The starting design is a nanobody modelled against replication protein RepA from a Candidatus Aenigmatarchaeota archaeon, possibly a single domain of that protein. All structures and binding effects here are computed and would need testing by experiment. Numbering runs sequentially along each chain and follows no antibody scheme.

Target: MAQERLIKRRLPSKEKSIVDIQPETDVRVRLMGTVIDTTPNSIIIDDGTGKTEVYFGEEQNITNGQLVRIITRILPLIDGFECRGEAIQVLDGFDLDLYKKARKIIKNF

Starting nanobody: QVQLQESGGGLVQPGGSLRLSCAASGDISRLKSEGWYRQSPGKQRELVATIYRGRTIDHVYSVKGRFTISRENAKNAWYLQMNSLKPEDTGVYYCHAITRGNGQSWGQGTQVTVSS

A model of the two together, with the target as the first chain:
Amino acid sequence: MAQERLIKRRLPSKEKSIVDIQPETDVRVRLMGTVIDTTPNSIIIDDGTGKTEVYFGEEQNITNGQLVRIITRILPLIDGFECRGEAIQVLDGFDLDLYKKARKIIKNF
Amino acid sequence: QVQLQESGGGLVQPGGSLRLSCAASGDISRLKSEGWYRQSPGKQRELVATIYRGRTIDHVYSVKGRFTISRENAKNAWYLQMNSLKPEDTGVYYCHAITRGNGQSWGQGTQVTVSS
Repeated sequence: MAQERLIKRRLPSKEKSIVDIQPETDVRVRLMGTVIDTTPNSIIIDDGTGKTEVYFGEEQNITNGQLVRIITRILPLIDGFECRGEAIQVLDGFDLDLYKKARKIIKNF
Repeated sequence: QVQLQESGGGLVQPGGSLRLSCAASGDISRLKSEGWYRQSPGKQRELVATIYRGRTIDHVYSVKGRFTISRENAKNAWYLQMNSLKPEDTGVYYCHAITRGNGQSWGQGTQVTVSS
């Protein structure tokens, strides 16, 4: 229990689906999703399991519809969490459906 | 906790229309987002339309201009109006909500089949 929790907290950039974010143990995660909207200080992404807003300290040069990978800190709140973005990468030409299928095969062995 | 239940799915001919409803119950006073997703056979679930912090986002490329999301606050419900339906719109449609604390809630899904 404690050992498993420490391992998860010590993996600062773990790939996660939005629905699987665990604010009590996740410190930093890597999300992949489609940009559905932007504001001057945030990007809203959707990965099919959920949607989340990721805040950045400055406007990112990102357009709606782009597939992105975001490294974000997870800041716990009383009734949830906030995503504070640290890095963003546009994944031009990336086939997310194929990637997820390939990951399922690899996880089986 | 927010609980969601879809209705209004069914069989419709190409070019037809359907209106899906999502009824919400529980702690719905502070929803951050309401939405609709769909999943076609063999594909990943994709966002169709959403209202996020009161702003409508319904620009999924394949359905742009044909589907409209709306919310009725007095009934704690939101809707997906689907016009000019095509066979590729066939799939299971899910309503989705986000609470202010980023909690994600999903309905059980309703089947939409567009076939002649």

The nanobody lies across the target's strands and adjoining loops. Its CDR2 loop covers the target's Ile36, Asp37, Ile44 and Glu53, while CDR3 reaches Phe81, and both loops touch the target's Lys51. From the nanobody's framework, Tyr37, Leu47 and Trp106 rest against target residues between Ile36 and Lys51. Each mutant is compared with the reference, the best design so far.

## Gln104 to Gly

The nanobody's Gln104, in CDR3, hydrogen-bonds to the backbone of target Lys51. With glycine here, the mutant is predicted to bind much more weakly. Gly104 makes no lasting contact, the pose shifts, and the nanobody's Asn102 loses its bond to the backbone of target Phe81. The side chain probably helps anchor CDR3.

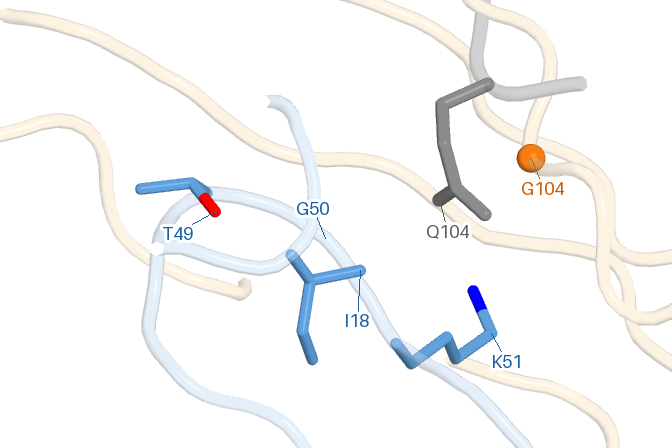
Gln104 to Gly near target Ile18, Thr49, Gly50 and Lys51, with the old side chain gray, the new residue orange and the target blue. These views use one predicted model apiece and draw its polar contacts as dashes; some don't hold up in repeat predictions, and the text doesn't count them.

## His96 to Leu

His96, also in CDR3, hydrogen-bonds to target Lys51. Replacing it with leucine is computed to be strongly unfavorable, and no reliable pose emerges. Leucine cannot accept a hydrogen bond, which may leave the lysine's charge poorly accommodated.

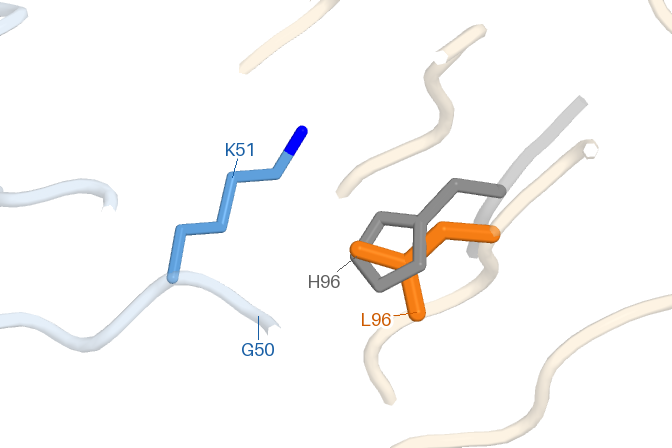
His96 to Leu beside target Gly50 and Lys51.

## Thr50 to Leu and Arg53 to Tyr

In CDR2, Thr50 touches and hydrogen-bonds to target Lys51, while Arg53 forms a salt bridge with target Glu53 and a hydrogen bond with Tyr55. The double mutant is a far poorer predicted binder, with no dependable placement. Losing either the threonine hydroxyl or the arginine charge could be responsible.

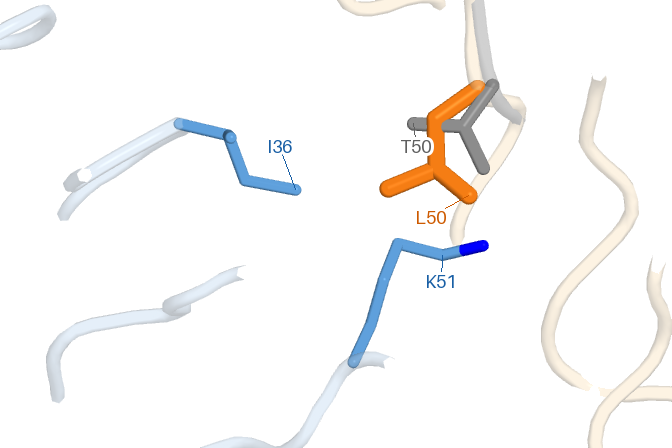
Thr50 to Leu, overlaid on the reference pose, with target Ile36 and Lys51.

## Ile57 to Asn and Gly101 to Phe

The nanobody's Ile57 rests on target Ile36 and Asp37, and its Gly101 bonds backbone to backbone with target Phe81. The modelled interaction gets much weaker, and the pose becomes uncertain. Asparagine may cover the nonpolar patch poorly, or phenylalanine may disturb the CDR3 backbone; the effects cannot be separated.

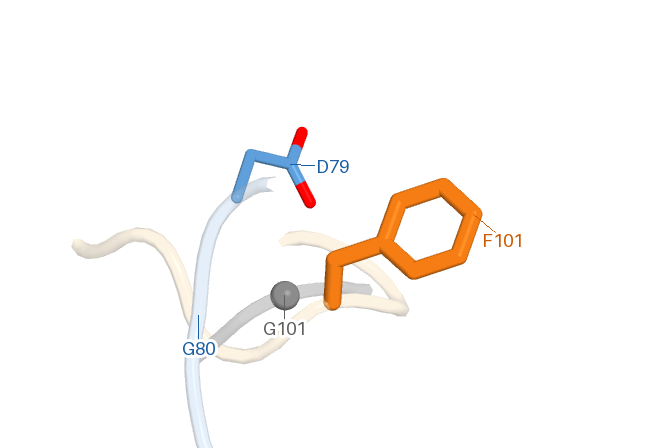
Gly101 to Phe near target Asp79 and Gly80.

## Ile98 to Leu

Ile98 in CDR3 lies against target Lys51. The leucine mutant is predicted to bind better and becomes the reference. Leu98 keeps that contact, while the nanobody's Lys32 gains a salt bridge to target Glu53. Its Tyr52 now touches target Asp37 and bonds to the side chain of Glu53 instead of the backbone, though Thr50 and His59 give up some contact. Moving the side chain's branch point may let the neighbors settle more favorably.

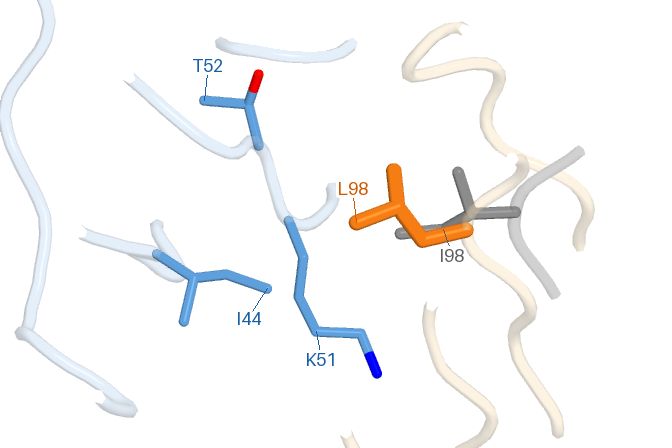
Ile98 to Leu among target Ile44, Lys51 and Thr52.

## Ser33 to Asp

In the new reference, Ser33 of CDR1 hydrogen-bonds to target Lys51. The aspartate mutant is predicted to bind worse. Asp33 does form a salt bridge with the lysine, and the nanobody's Arg30 reaches target Asp79, but Ile57 slips off target Ile36. Stripping water from a carboxylate may cost more than the ion pair returns.

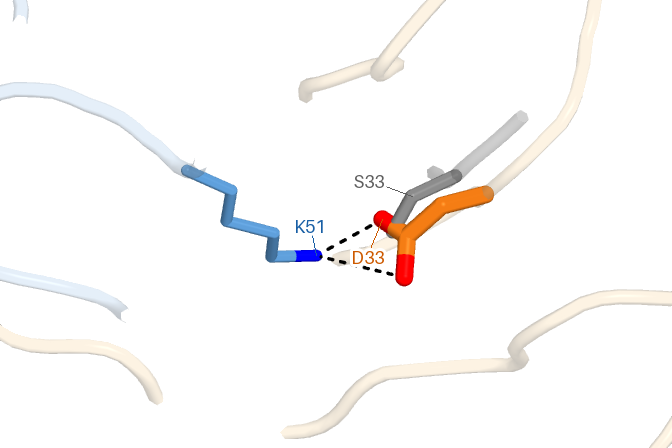
Ser33 to Asp beside target Lys51.

## Lys32 to Arg

The nanobody's Lys32 lies against target Glu53 and forms a salt bridge with it. With arginine, the modelled interaction gets stronger, and this mutation joins Leu98 in the reference. Arg32 retains the bridge while the nanobody's Arg53 relinquishes its own, and Leu47 and Leu98 gain contact with target Lys51 and Glu53, respectively. The broad guanidinium group may be a better partner for this carboxylate.

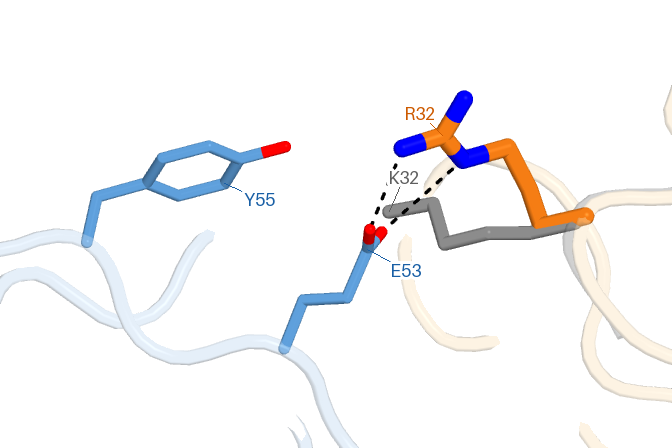
Lys32 to Arg with target Glu53 and Tyr55.

## Arg55 to Tyr

Arg55 in CDR2 forms a salt bridge with target Asp37. Tyrosine here is computed to be highly unfavorable. It finds no stable partner, and the nanobody's Glu34, Tyr37 and Leu47 lose contacts with target Lys51. The ion pair appears to steady the wider interface.

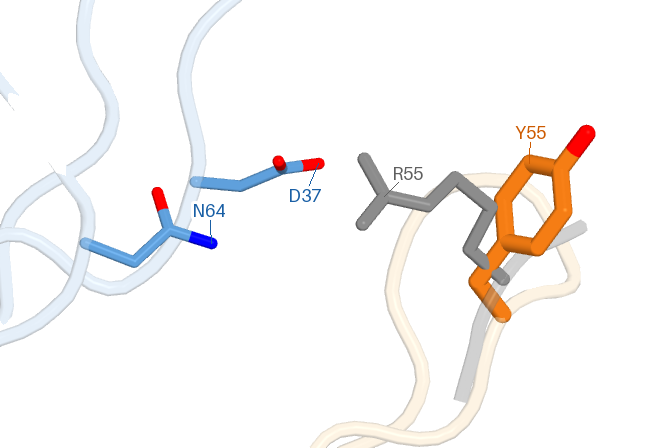
Arg55 to Tyr near target Asp37 and Asn64.

## Glu34 to Leu and Arg55 to Val

The backbone of the nanobody's Glu34 hydrogen-bonds to target Lys51, and Arg55 pairs with target Asp37. This mutant is predicted to bind far worse and has no convincing pose. As with tyrosine, losing the charge at 55 is a plausible cause, although Leu34 may contribute.

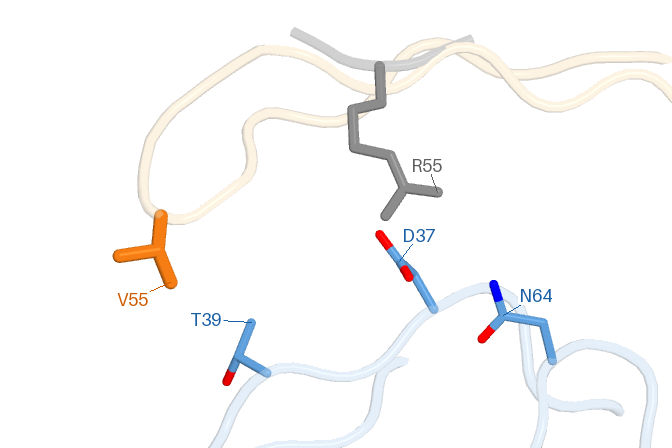
Arg55 to Val, overlaid on the reference pose, with target Asp37, Thr39 and Asn64.

## Asn102 to Gln

Asn102 in CDR3 nestles against target Thr52 and Phe81, hydrogen-bonding to Thr52 and to the backbones of Glu53 and Phe81. Lengthening it to glutamine gives a much poorer predicted binder. Gln102 keeps the bonds to Thr52 and Glu53 but loses the one to Phe81, and the nanobody's Tyr37 and Leu47 leave target Lys51. The site seems to need an amide at just the right reach.

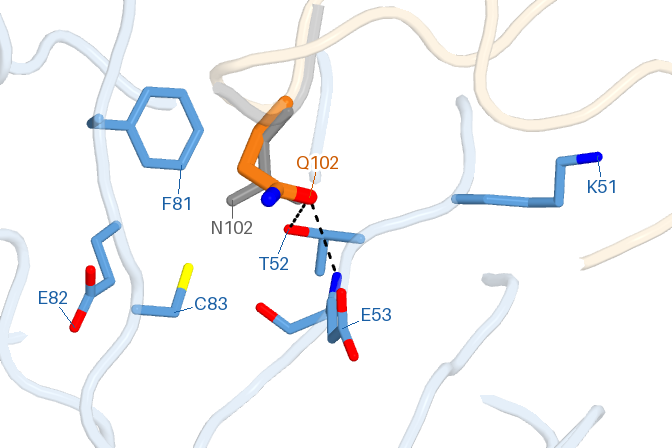
Asn102 to Gln among target Lys51, Thr52, Glu53 and Phe81.

## Tyr52 to Lys

The nanobody's Tyr52 covers target Asp37, Ile44 and Glu53, and hydrogen-bonds to the last. The lysine mutant is predicted to bind more weakly. Lys52 touches only Asp37, with no salt bridge, and the nanobody's Leu47, Ile57 and Leu98 each lose a contact. A long, charged side chain may sit poorly so near target Ile44.

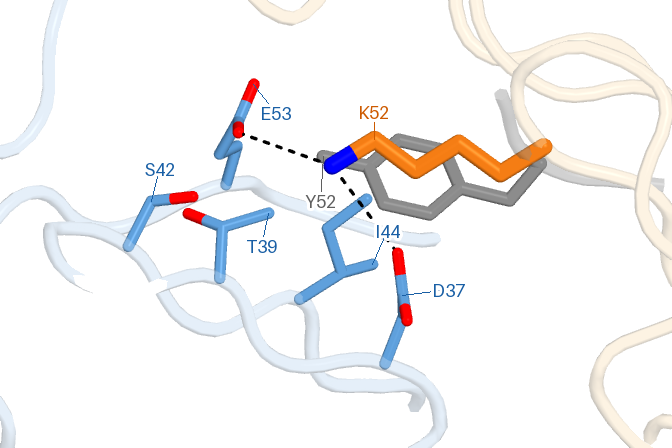
Tyr52 to Lys near target Asp37, Ile44 and Glu53.

## Asn102 to Ile

Isoleucine now replaces the CDR3 asparagine that links target Thr52, Glu53 and Phe81. The mutation is computed to be very unfavorable, leaving no trustworthy pose. Isoleucine is similar in size but has no polar group, so this position probably depends on hydrogen bonding as well as fit.

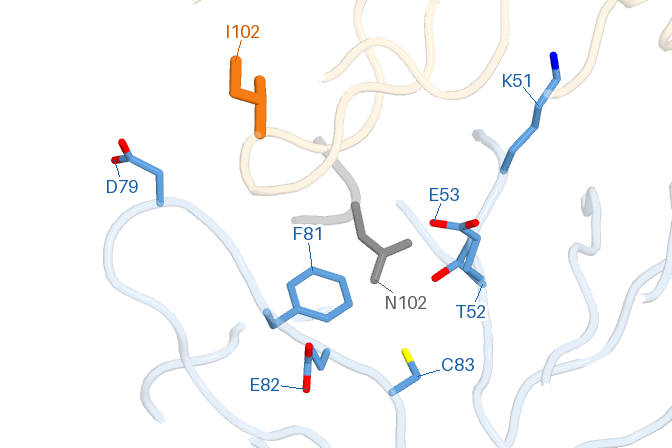
Asn102 to Ile, overlaid on the reference pose, with target Thr52, Glu53 and Phe81.

## Arg53 to Tyr

The nanobody's Arg53, which now rests on target Thr39, is mutated alone. The modelled interaction gets far weaker. Tyr53 has no persistent contact, and the nanobody's Tyr37, Leu47 and Leu98 lose contacts around target Lys51 and Glu53. The arginine's modest contact hardly explains so large an effect, though its charge may suit the acidic surroundings.

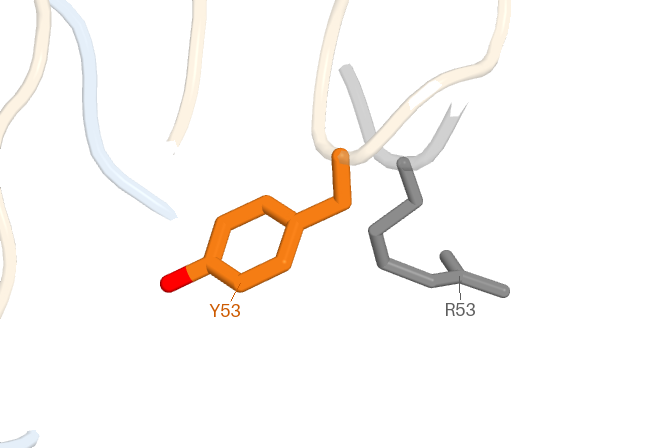
Arg53 to Tyr, with the reference nanobody overlaid on the mutant's pose and no target residue near enough to draw.

## Gln104 to Gly with Arg32 and Leu98

In the current reference, Gln104 touches target Gly50 and still bonds to the Lys51 backbone. Glycine is again predicted to bind much worse, this time without a credible pose. The mutations adopted since the start apparently cannot make up for the missing side chain.

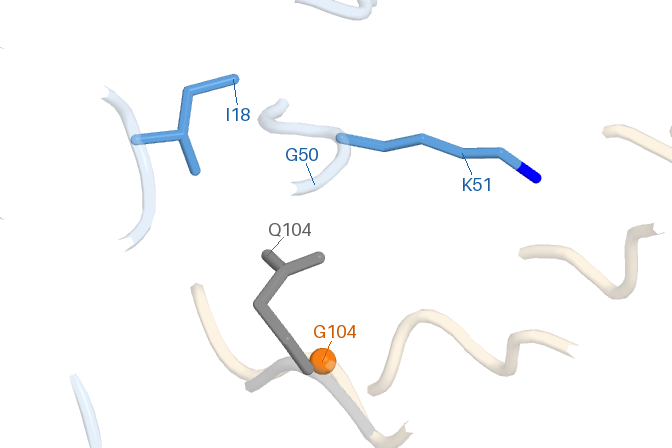
Gln104 to Gly, overlaid on the reference pose, with target Ile18, Gly50 and Lys51.

## Gln104 to Met

Methionine takes the place of the same glutamine, next to target Gly50 and the Lys51 backbone. The mutant is a poorer predicted binder, though the drop is smaller than with glycine. Met104 lies against target Ile18, Val19 and Gly50 but loses the backbone bond. Nonpolar contact seems only a partial substitute for the amide.

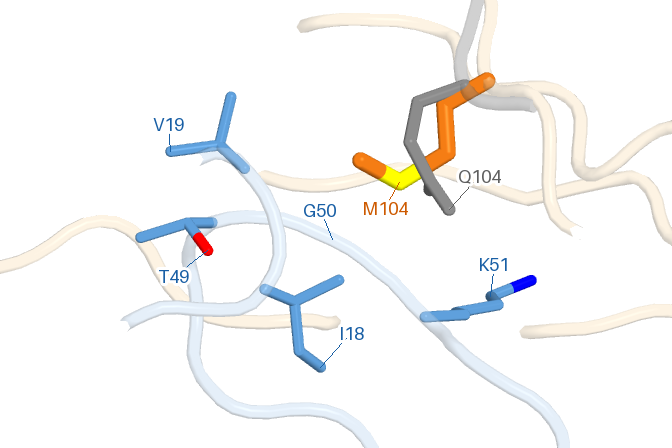
Gln104 to Met with target Ile18, Val19, Gly50 and Lys51.

## Tyr52 to Ala and Gln104 to Asn

The nanobody's Tyr52 spans target Asp37, Ile44 and Glu53, while Gln104 meets target Gly50 and the Lys51 backbone. The double mutant is predicted to bind more tightly, and both mutations enter the reference. Asn104 preserves the backbone bond, and Ala52 touches only Asp37. The nanobody's Leu98 moves from target Glu53 to Ile44, and Arg53 gains a bond to the backbone of target Thr38. Alanine may make room without introducing lysine's charge, but neither mutation can be credited alone.

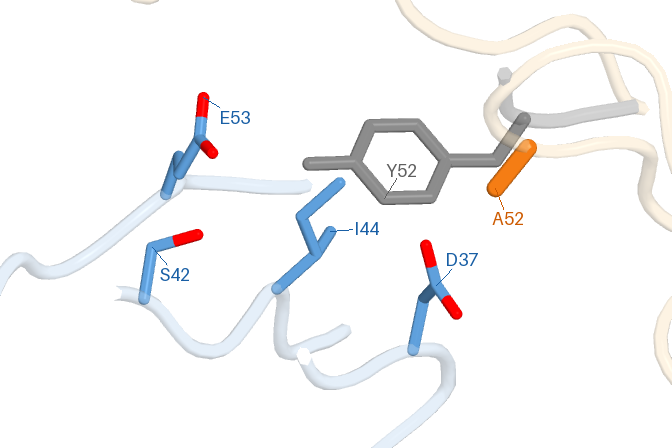
Tyr52 to Ala near target Asp37, Ser42, Ile44 and Glu53.

## Gly35 to Lys and Thr50 to Val

The nanobody's Gly35 only grazes target Lys51, to which Thr50 hydrogen-bonds. The mutant is predicted to bind far more weakly, and its placement is unresolved. Lys35 could crowd and repel the target lysine, while Val50, like Leu50 earlier, lacks the hydroxyl. Either could account for the result.

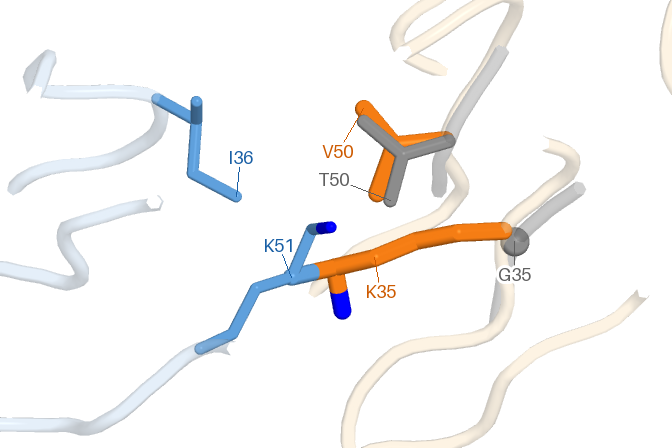
Gly35 to Lys and Thr50 to Val with target Ile36 and Lys51.

## What the predictions favor

The best design carries Lys32 to Arg, Tyr52 to Ala, Ile98 to Leu and Gln104 to Asn. It is a far better predicted binder than the start, with a confidently modelled interface.

Final nanobody: QVQLQESGGGLVQPGGSLRLSCAASGDISRLRSEGWYRQSPGKQRELVATIARGRTIDHVYSVKGRFTISRENAKNAWYLQMNSLKPEDTGVYYCHALTRGNGNSWGQGTQVTVSS

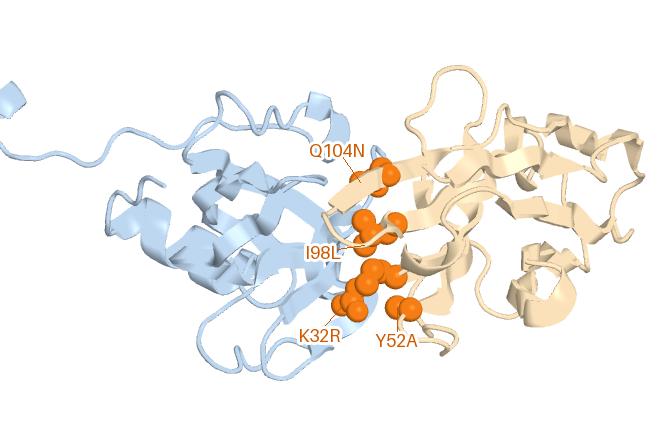
The final complex, with the target pale blue, the nanobody pale orange and the mutated side chains as orange spheres.

Target Lys51 is the center of the interface. The predictions favor surrounding it with neutral polar groups, from the nanobody's Ser33, Thr50, His96 and the Glu34 backbone, while Tyr37, Leu47 and Leu98 pack against it. The acidic target residues suit arginines: Arg32 for Glu53, and Arg53 and Arg55 for Asp37. Nanobody Leu47 and Ile57 cover target Ile36, and Leu98 covers Ile44.

In CDR3, the predictions favor amides that reach the target backbone: asparagine specifically at 102, beside the backbone bond of Gly101, and asparagine or glutamine at 104. Position 52 can be small, at least alongside Asn104. They disfavor aspartate at 33, lysine at 52, leucine at 96, tyrosine in place of the CDR2 arginines, and the loss of either CDR3 amide.